# Reading an antibody interface with a MoaD/ThiS family protein

The starting design was an antibody Fv placed against a bacterial MoaD/ThiS family protein. All structures and binding changes described here came from computational prediction, and none was observed in an experiment.

Target sequence: MEITVKLFATLRKYLPEGSDRFSCHLQLDSDVKVLDVIKKLGIPEDMPKIILINGIHAKIDQKLKNGDLVAIFPPVAGG

Starting design: VH: QVQLVQSGAEVKKPGSSVKVSCKASGGTFDYEAMRWVRQAPGQGLEWIGLIDPEYGETNYNQKFKGRATITADKSTSTAYMELSSLRSEDTAVYYCARYGDPGYPSFDYWGQGTLVTVSS VL: QIQLTQSPSSLSASVGDRVTITCSASSSVYFLYWYQQKPGKAPKAWIYYTSRLASGVPSRFSGSGSGTDYTLTISSLQPEDFATYYCQQHYGGIATFGGGTKVEIK

Co-folded model of the target and the binder:
């Protein structure tokens, strides 16, 4: 399965080398959740974050499917 | 095209500091992170750290935490790497490097290297 | 931090030989790269995302692997391929290099 991950703002430092400015592509085997993607990138699991799958708010334990776009943002402080 | 031009070679005494500059021309300076890599004579590559010039975020190899400081000046398109408390083991060629923006012909771009020699 | 161990540290081979270089990680990695460096020159990205060739890299080069074990293969060694090859991984915003493999032509 292939997904696209976009990382925004201060999370950009977790993008692997050779990535686009905001995104990378991951080839994944099967039965993968957002949490598994976070682990592969090395983003701290307990860091507060906002997750969208295809533009819709998602939970960290939500399953992914081929072609999903996962966008991850840091939360806005004091919003 | 992107070009990275580094400051010239330096000879330093143990215990001092060195600050190597890396001026970017062409491309968009803050589009990609700037990385710093060193290579002691006859030795392998060693990753020092990086800076995201847009947000000022840095990451360091644990080996260099507390001694290395990476900064960037967007107004001059220049990145800097400062290494303090120098020892003879810090004698190396220091490189800056970054990946190309979309549409650029090269996958990555490297500075010419800066030899820093630490001797008493 | 994840440590990468390359094997062998050096090798000598003849033009036309198949050459394989290995890179072993201390823990599972996902983003694995290879760099080529010729004497007196800066390194160049050679293979990214395990198996994708950087622009201009000849098709005789290939990369494979997963988890902790990765390889770079040259199917038919050419005189211009003598260089030192480094693997690199990226995790949590931090990269590390392997110790390098020097490829010499007999």
């Amino acid at each position: 399965m292939e997904i696209t991950v976009k990382l925004f703002a201060t999370l950009r430092k977790y993008l692997p080398e050779g990535s686009d400015r905001f995104s990378c592509h991951l080839q994944l085997d099967s039965d993968v959740k957002v949490l598994d993607v976070i682990k592969k990138l090395g983003i701290p699991e307990d860091m507060p974050k906002i997750i969208l799958i295809n533009g819709i708010h998602a939970k960290i334990d939500q399953k992914l499917k081929n072609g999903d776009l996962v966008a991850i943002f840091p939360p806005v402080a004091g919003g | 095209q992107v070009q990275l031009v580094q400051s010239g070679a330096e000879v330093k005494k143990p215990g001092s500091s060195v600050k190597v500059s890396c001026k970017a021309s062409g491309g968009t300076f803050d589009y990609e992170a700037m990385r710093w890599v060193r290579q002691a004579p006859g030795q392998g590559l060693e990753w020092i750290g990086l800076i995201d010039p847009e947000y000022g975020e840095t990451n360091y190899n644990q080996k260099f935490k507390g001694r290395a400081t990476i900064t960037a000046d967007k107004s001059t398109s220049t990145a800097y790497m400062e290494l303090s408390s120098l020892r003879s083991e810090d004698t190396a060629v220091y490189y800056c490097a970054r990946y190309g923006d979309p549409g650029y012909p090269s996958f990555d771009y490297w500075g010419q290297g800066t030899l820093v020699t630490v001797s008493s | 931090q994840i440590q990468l161990t390359q094997s062998p540290s050096s090798l000598s081979a003849s033009v036309g030989d198949r050459v394989t270089i290995t890179c072993s990680a201390s823990s599972s990695v996902y983003f694995l790269y290879w760099y080529q460096q010729k004497p007196g020159k800066a390194p160049k990205a050679w293979i990214y995302y395990t198996s994708r060739l950087a622009s201009g890299v000849p098709s005789r080069f290939s990369g494979s692997g997963s988890g902790t074990d990765y390889t770079l293969t040259i199917s038919s060694l050419q005189p211009e391929d003598f260089a030192t090859y480094y693997c690199q991984q990226h995790y949590g915003g931090i990269a590390t290099f392997g110790g390098g493999t020097k490829v010499e032509i007999k």

Binder residues carry the label VH or VL, and numbering runs sequentially along each chain rather than following an antibody scheme.

The Fv sat over the target loop from L15 to R21. Target E17 formed a salt bridge with VH R35 and hydrogen bonds with VH Y99, VL Y35 and VL Q88. On one side, acidic VH D52, E54 and E57 faced basic target R12, K13 and R21. On the other, VL aromatic side chains lay against target P16, L26, K40 and L41.

Each mutant was compared with the baseline, the best design up to that point, which at first was the starting design.

## 1. VH E57T, VL Y30E and VL F31I

VH E57 had formed a salt bridge with target K13, VL Y30 had rested on target L26 and K40, and VL F31 had covered target P16, L26 and L41. The mutant scored far below the baseline and had no reliable placement. Losing a charge pair and two aromatic rings probably cost it, though their shares could not be separated.

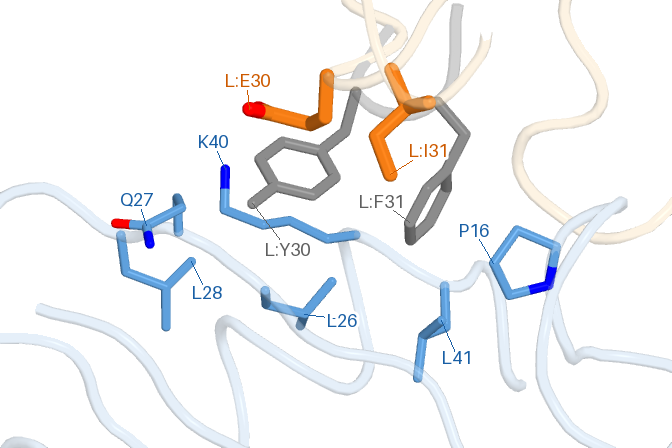
VL Y30E and F31I laid onto the baseline pose near target P16, L26, K40 and L41, with old side chains gray, new ones orange and target residues blue. These views use one predicted model apiece and draw its polar contacts as dashes; the text counts only contacts that most of the models share.

## 2. VL F31Y

This mutation added a hydroxyl to the CDR-L1 ring that touched target P16, L26 and L41. It was predicted to be severely damaging, and the binding geometry became uncertain. The hydrophobic patch probably offered neither room nor a hydrogen-bond partner for a buried hydroxyl.

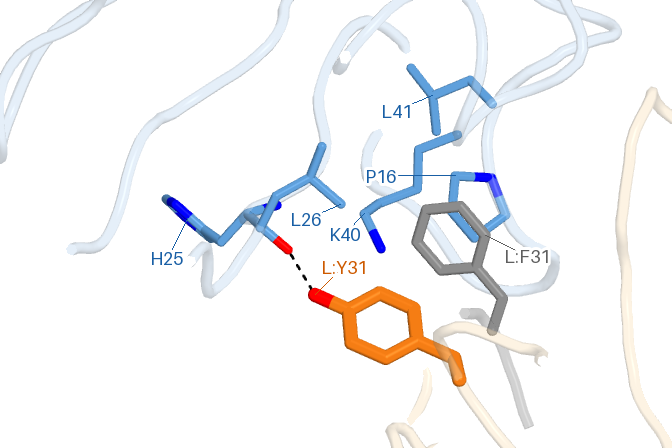
VL F31Y beside target P16, L26 and L41.

## 3. VL Y49F

Phenylalanine removed the hydroxyl of VL Y49, a CDR-L2 residue hydrogen-bonded to target S19. The change was predicted to be tolerated, with no clear gain, and was not kept. The new ring leaned on target P16, while VH N59 gained a hydrogen bond to the target K13 backbone. These contacts may have offset the lost bond.

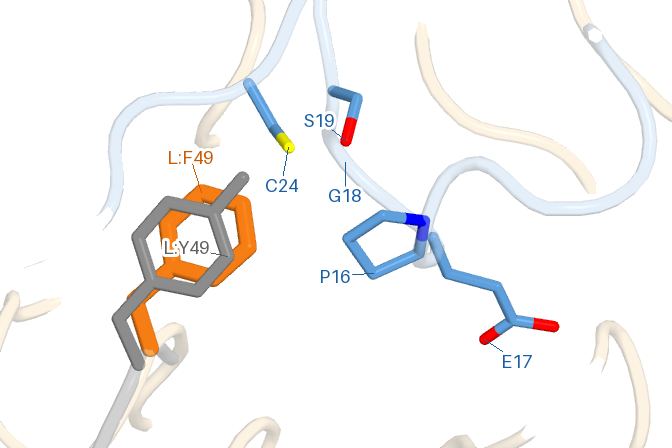
VL Y49F beside target P16 and S19.

## 4. VL A95F

VL A95 in CDR-L3 had only grazed target E17. With phenylalanine there, the modelled interface deteriorated sharply, and no dependable pose emerged. A large ring may have crowded the residues surrounding target E17, since light contact need not mean spare room.

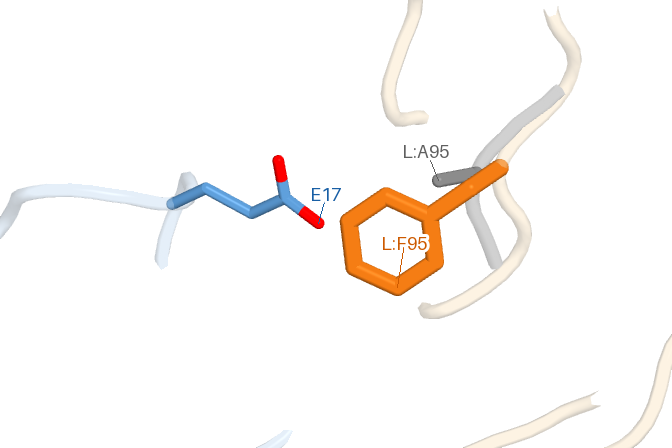
VL A95F near target E17.

## 5. VL Y91S

Serine replaced a CDR-L3 tyrosine that lay across target K40, L41 and G42 and hydrogen-bonded to the target K39 backbone. The modelled interaction got weaker. The new contacts could not be assigned, but serine was presumably too small to cover that surface.

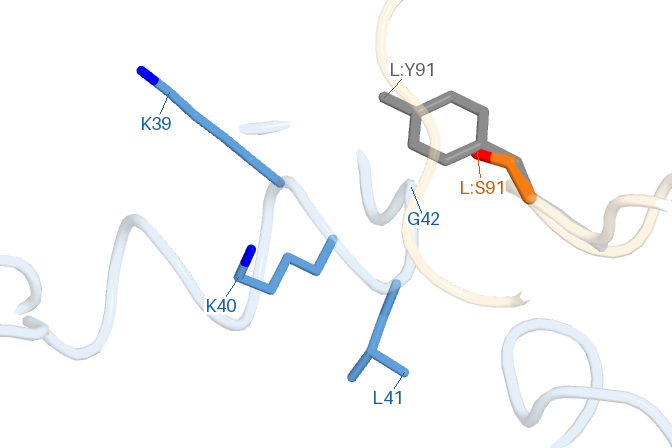
VL Y91S beside target K39, K40, L41 and G42.

## 6. VL F31Y, VL G92S and VL G93F

VL F31 had sat on the hydrophobic patch. In CDR-L3, VL G92 had shared a backbone-to-backbone hydrogen bond with target L41, and VL G93 had brushed target K13 and Y14. Together the mutations were predicted to be highly damaging, leaving the pose unresolved. VL F31Y alone had caused a large drop, so the effect of replacing the glycines remained unknown.

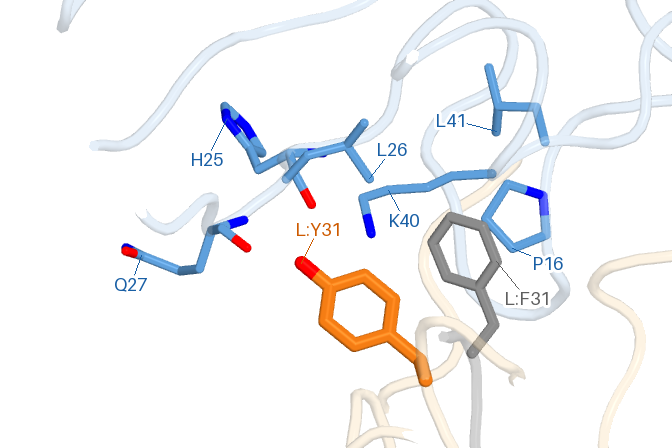
VL F31Y laid onto the baseline pose near target P16, L26 and L41.

## 7. VH Y99F, VL Q88N and VL H90F

VH Y99 in CDR-H3 and VL Q88 in CDR-L3 had hydrogen-bonded to target E17. VL H90 had bonded to the target L15 backbone and touched target P16 and E17. The modelled interface improved, and this mutant became the baseline.

All those hydrogen bonds disappeared. VH F99 still lay against target E17 and G18, VL N88 scarcely reached target E17, and VL F90 spread along target Y14, L15, P16 and E17. Broader nonpolar packing may have outweighed the lost bonds, but no single mutation could be credited.

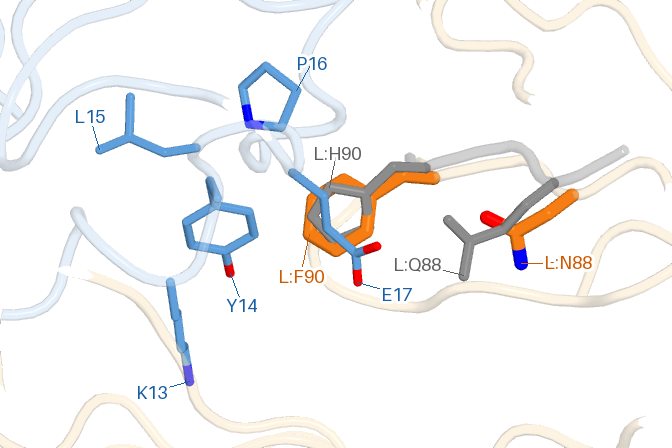
VL H90F and Q88N beside target Y14, L15, P16 and E17.

## 8. VH Y31D, VH F99L and VL F90D

VH Y31 had leaned on target R21, VH F99 on target E17 and G18, and VL F90 on target Y14 through E17. The modelled interaction got much weaker, with no trustworthy arrangement of the complex. Lost aromatic surface was a plausible cause, as was repulsion between VL D90 and target E17.

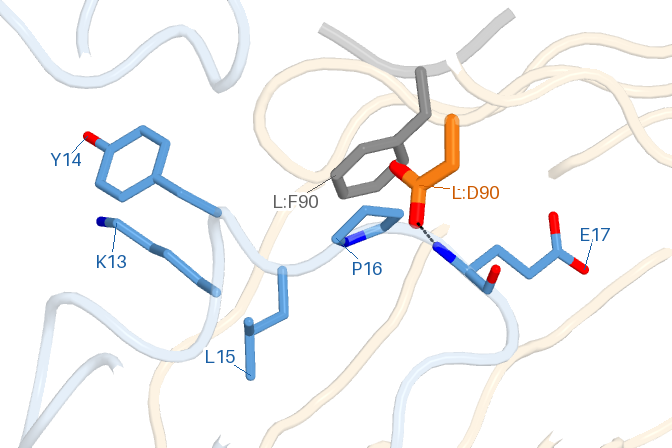
VL F90D beside target Y14, L15, P16 and E17.

## 9. VL Y91N

In this baseline, VL Y91 still covered target K40, L41 and G42. The asparagine mutant scored below it, and the new side chain made only glancing contact with target K39 through G42. As with serine, a small polar residue seemed unable to replace the broad face of a ring.

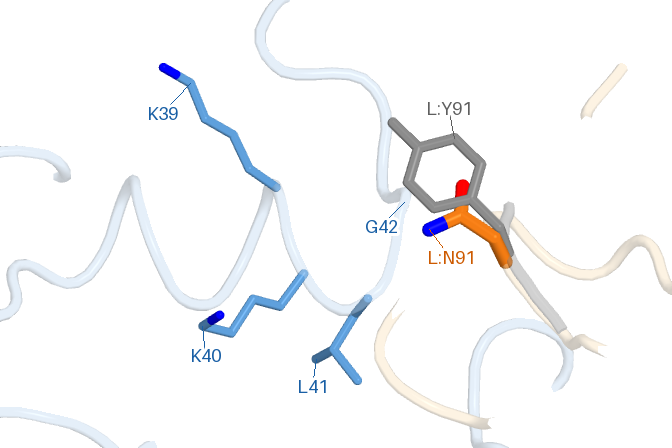
VL Y91N beside target K39, K40, L41 and G42.

## 10. VH D30E, VL F31Q and VL Y49R

VH D30 had paired with target R21 and hydrogen-bonded through its backbone to target R12. VL F31 had occupied the hydrophobic patch, while VL Y49 now only skimmed the target around P16 to S19. The combination was predicted to be very damaging and could not be positioned with confidence. Polar glutamine against the target leucines was a likely contributor, though it was not tested alone.

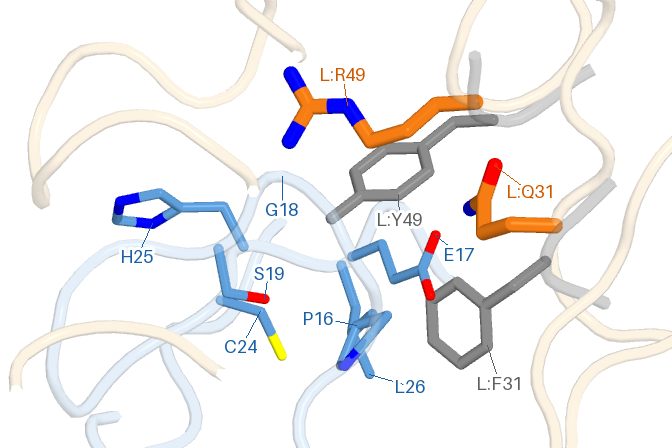
VL F31Q and Y49R laid onto the baseline pose near target P16, S19 and L26.

## 11. VH Y104E, VL F31Y and VL F90I

VH Y104 had made no consistent target contact, whereas VL F31 and F90 had both pressed on target P16 and nearby residues. This mutant scored far below the baseline, and its contacts were uncertain. The tyrosine at VL 31 may again have been enough, so little could be concluded about the other mutations.

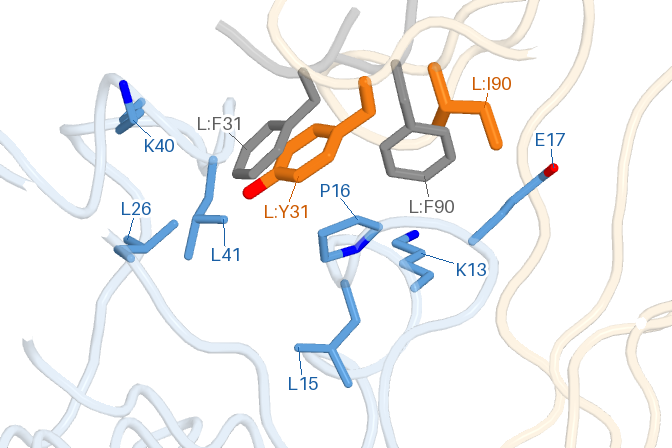
VL F31Y and F90I near target L15, P16, L26 and L41.

## 12. VH N59Y

Tyrosine replaced a CDR-H2 asparagine that rested against target K13. The modelled interface deteriorated greatly. VH Y59 touched and hydrogen-bonded to that lysine, but the salt bridge from VH E57 to it was lost, as was the backbone bond from VH D30 to target R12. The bulkier residue apparently gained its bond at the expense of more valuable ones.

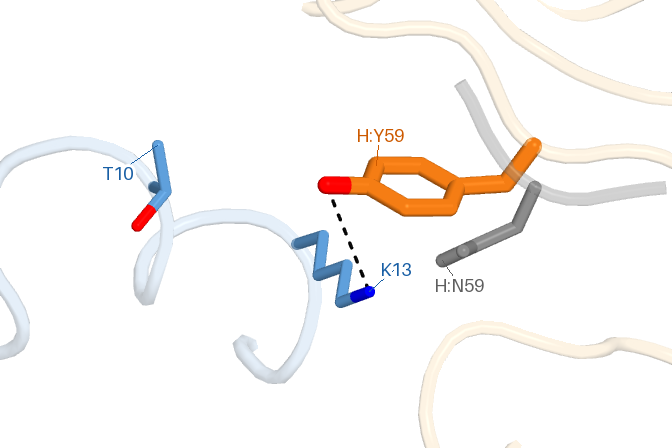
VH N59Y beside target T10 and K13.

## 13. VL G92F

VL G92 had met target L41 backbone to backbone. Adding a phenylalanine side chain made the modelled interaction far weaker, and no pose could be trusted. Glycine probably allowed a close approach, or a loop conformation, that a bulky residue could not.

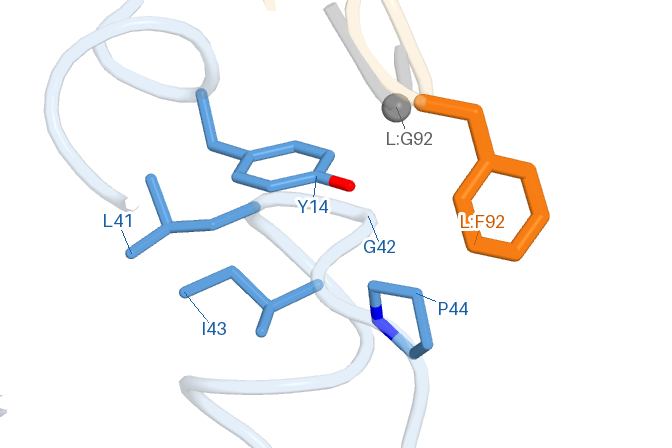
VL G92F near target Y14, L41, G42 and P44.

## 14. VH G103R

Arginine replaced a CDR-H3 glycine that had no persistent contact with the target. The mutation was predicted to be advantageous and was carried forward. The arginine found no steady partner either, although contact with target G18 passed from VH F99 to VH P102. The contacts did not explain the gain. A shifted loop or longer-range attraction to target D20 were possibilities.

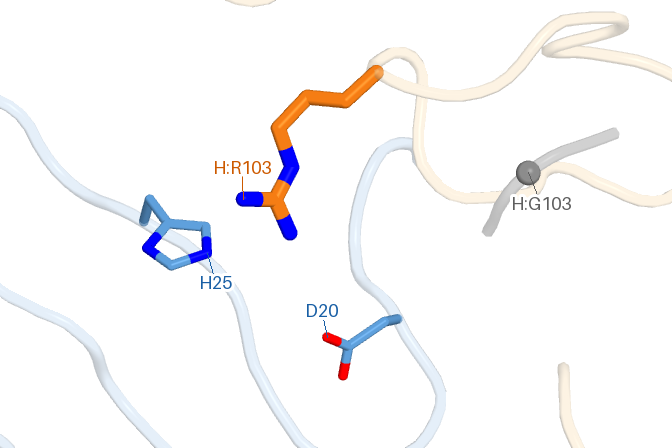
VH G103R near target D20 and H25, with the previous binder laid onto the new pose.

## 15. VL F31G

Glycine removed the whole side chain that had covered target P16, L26 and L41. The mutant scored far below the baseline and lacked a well-defined pose. Taken with VL F31Y, this suggested that the patch needed filling, and with a closely fitting nonpolar group.

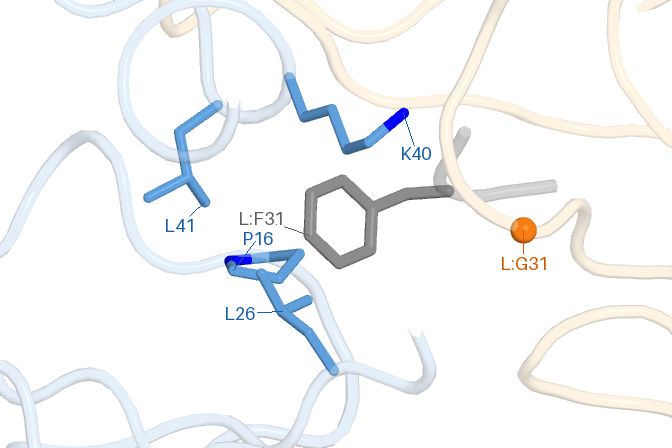
VL F31G laid onto the baseline pose near target P16, L26 and L41.

## 16. VH E32Y

VH E32 in CDR-H1 had made only faint contact with target R12. With tyrosine there, the modelled interaction got stronger, giving a new baseline. The ring settled against target D20 and VH D30 gained a salt bridge with target R21, although VH Y55 lost its packing with target R12, and VL Y30 with target L28. The benefit may have come from added packing and from removing a negative charge near the target aspartate.

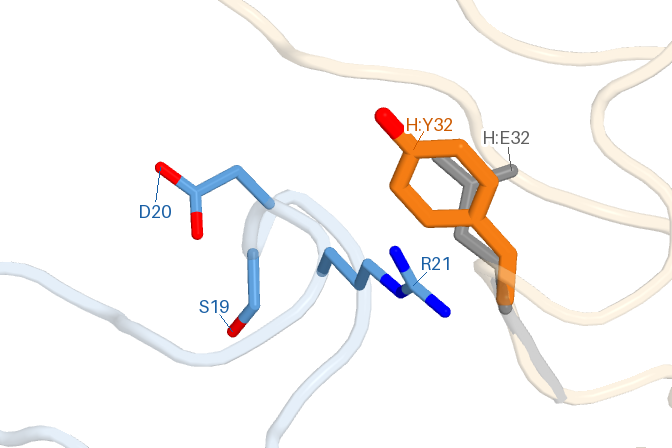
VH E32Y beside target S19, D20 and R21.

## 17. VH L50F, VH F99L and VL F31R

VH L50 had lightly touched target K13, VH F99 had rested on target E17, and VL F31 had filled the hydrophobic patch. The set was predicted to be strongly damaging, and no convincing complex emerged. Burying a charged arginine among leucines was probably costly, though either VH mutation could have contributed.

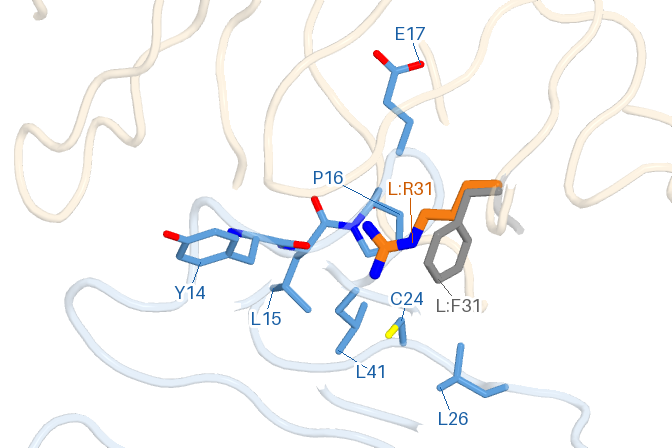
VL F31R laid onto the baseline pose near target P16, L26 and L41.

## 18. VH L50Y

Tyrosine replaced the CDR-H2 leucine that just reached target K13. The modelled interface deteriorated markedly. VH Y50 pressed on that lysine and hydrogen-bonded to its backbone, but VH N59 lost its contact there. Also gone were the packing of VH D52 against target R12 and the salt bridge from VH D30 to target R21. As at VH 59, a larger residue seemed to disturb the surrounding network.

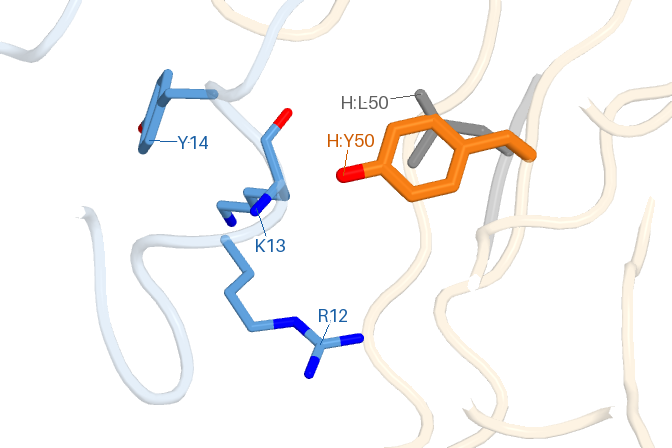
VH L50Y beside target R12, K13 and Y14.

## The final design and what this target wants

The best design was mutant 16, which scored far above the start and had a confidently predicted interface. It carried VH E32Y, Y99F and G103R together with VL Q88N and H90F.

Final design: VH: QVQLVQSGAEVKKPGSSVKVSCKASGGTFDYYAMRWVRQAPGQGLEWIGLIDPEYGETNYNQKFKGRATITADKSTSTAYMELSSLRSEDTAVYYCARFGDPRYPSFDYWGQGTLVTVSS VL: QIQLTQSPSSLSASVGDRVTITCSASSSVYFLYWYQQKPGKAPKAWIYYTSRLASGVPSRFSGSGSGTDYTLTISSLQPEDFATYYCNQFYGGIATFGGGTKVEIK

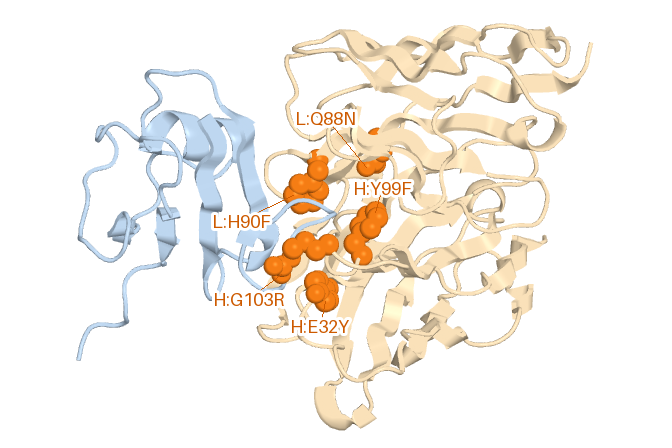
The whole final complex, with the target pale blue, the binder pale orange and side chains that differ from the start shown as orange spheres.

On the VL side, the predictions favored closely fitted aromatic surface. Phenylalanine at VL 31 suited target P16, L26 and L41, tyrosine at VL 91 covered target K40 through G42, and glycine at VL 92 kept the backbone bond to target L41.

Around the central loop, they favored phenylalanines at VL 90 and VH 99 with asparagine at VL 88, a benefit established only as a group. Target E17 retained polar partners in VH R35, VL Y33 and VL Y35, none of which was varied.

On the VH side, the favored design presented acidic residues at VH 30, 52, 54 and 57 to target R12, K13 and R21, and tyrosine at VH 32 to target D20. Arginine at VH 103 helped without a clear structural reason.

The predictions argued against adding a hydroxyl at VL 31 or removing its ring, against small polar residues at VL 91, and against bulky rings at VL 92, VL 95, VH 50 and VH 59. Near target K13, preserving the existing network appeared to matter more than adding a hydrogen bond.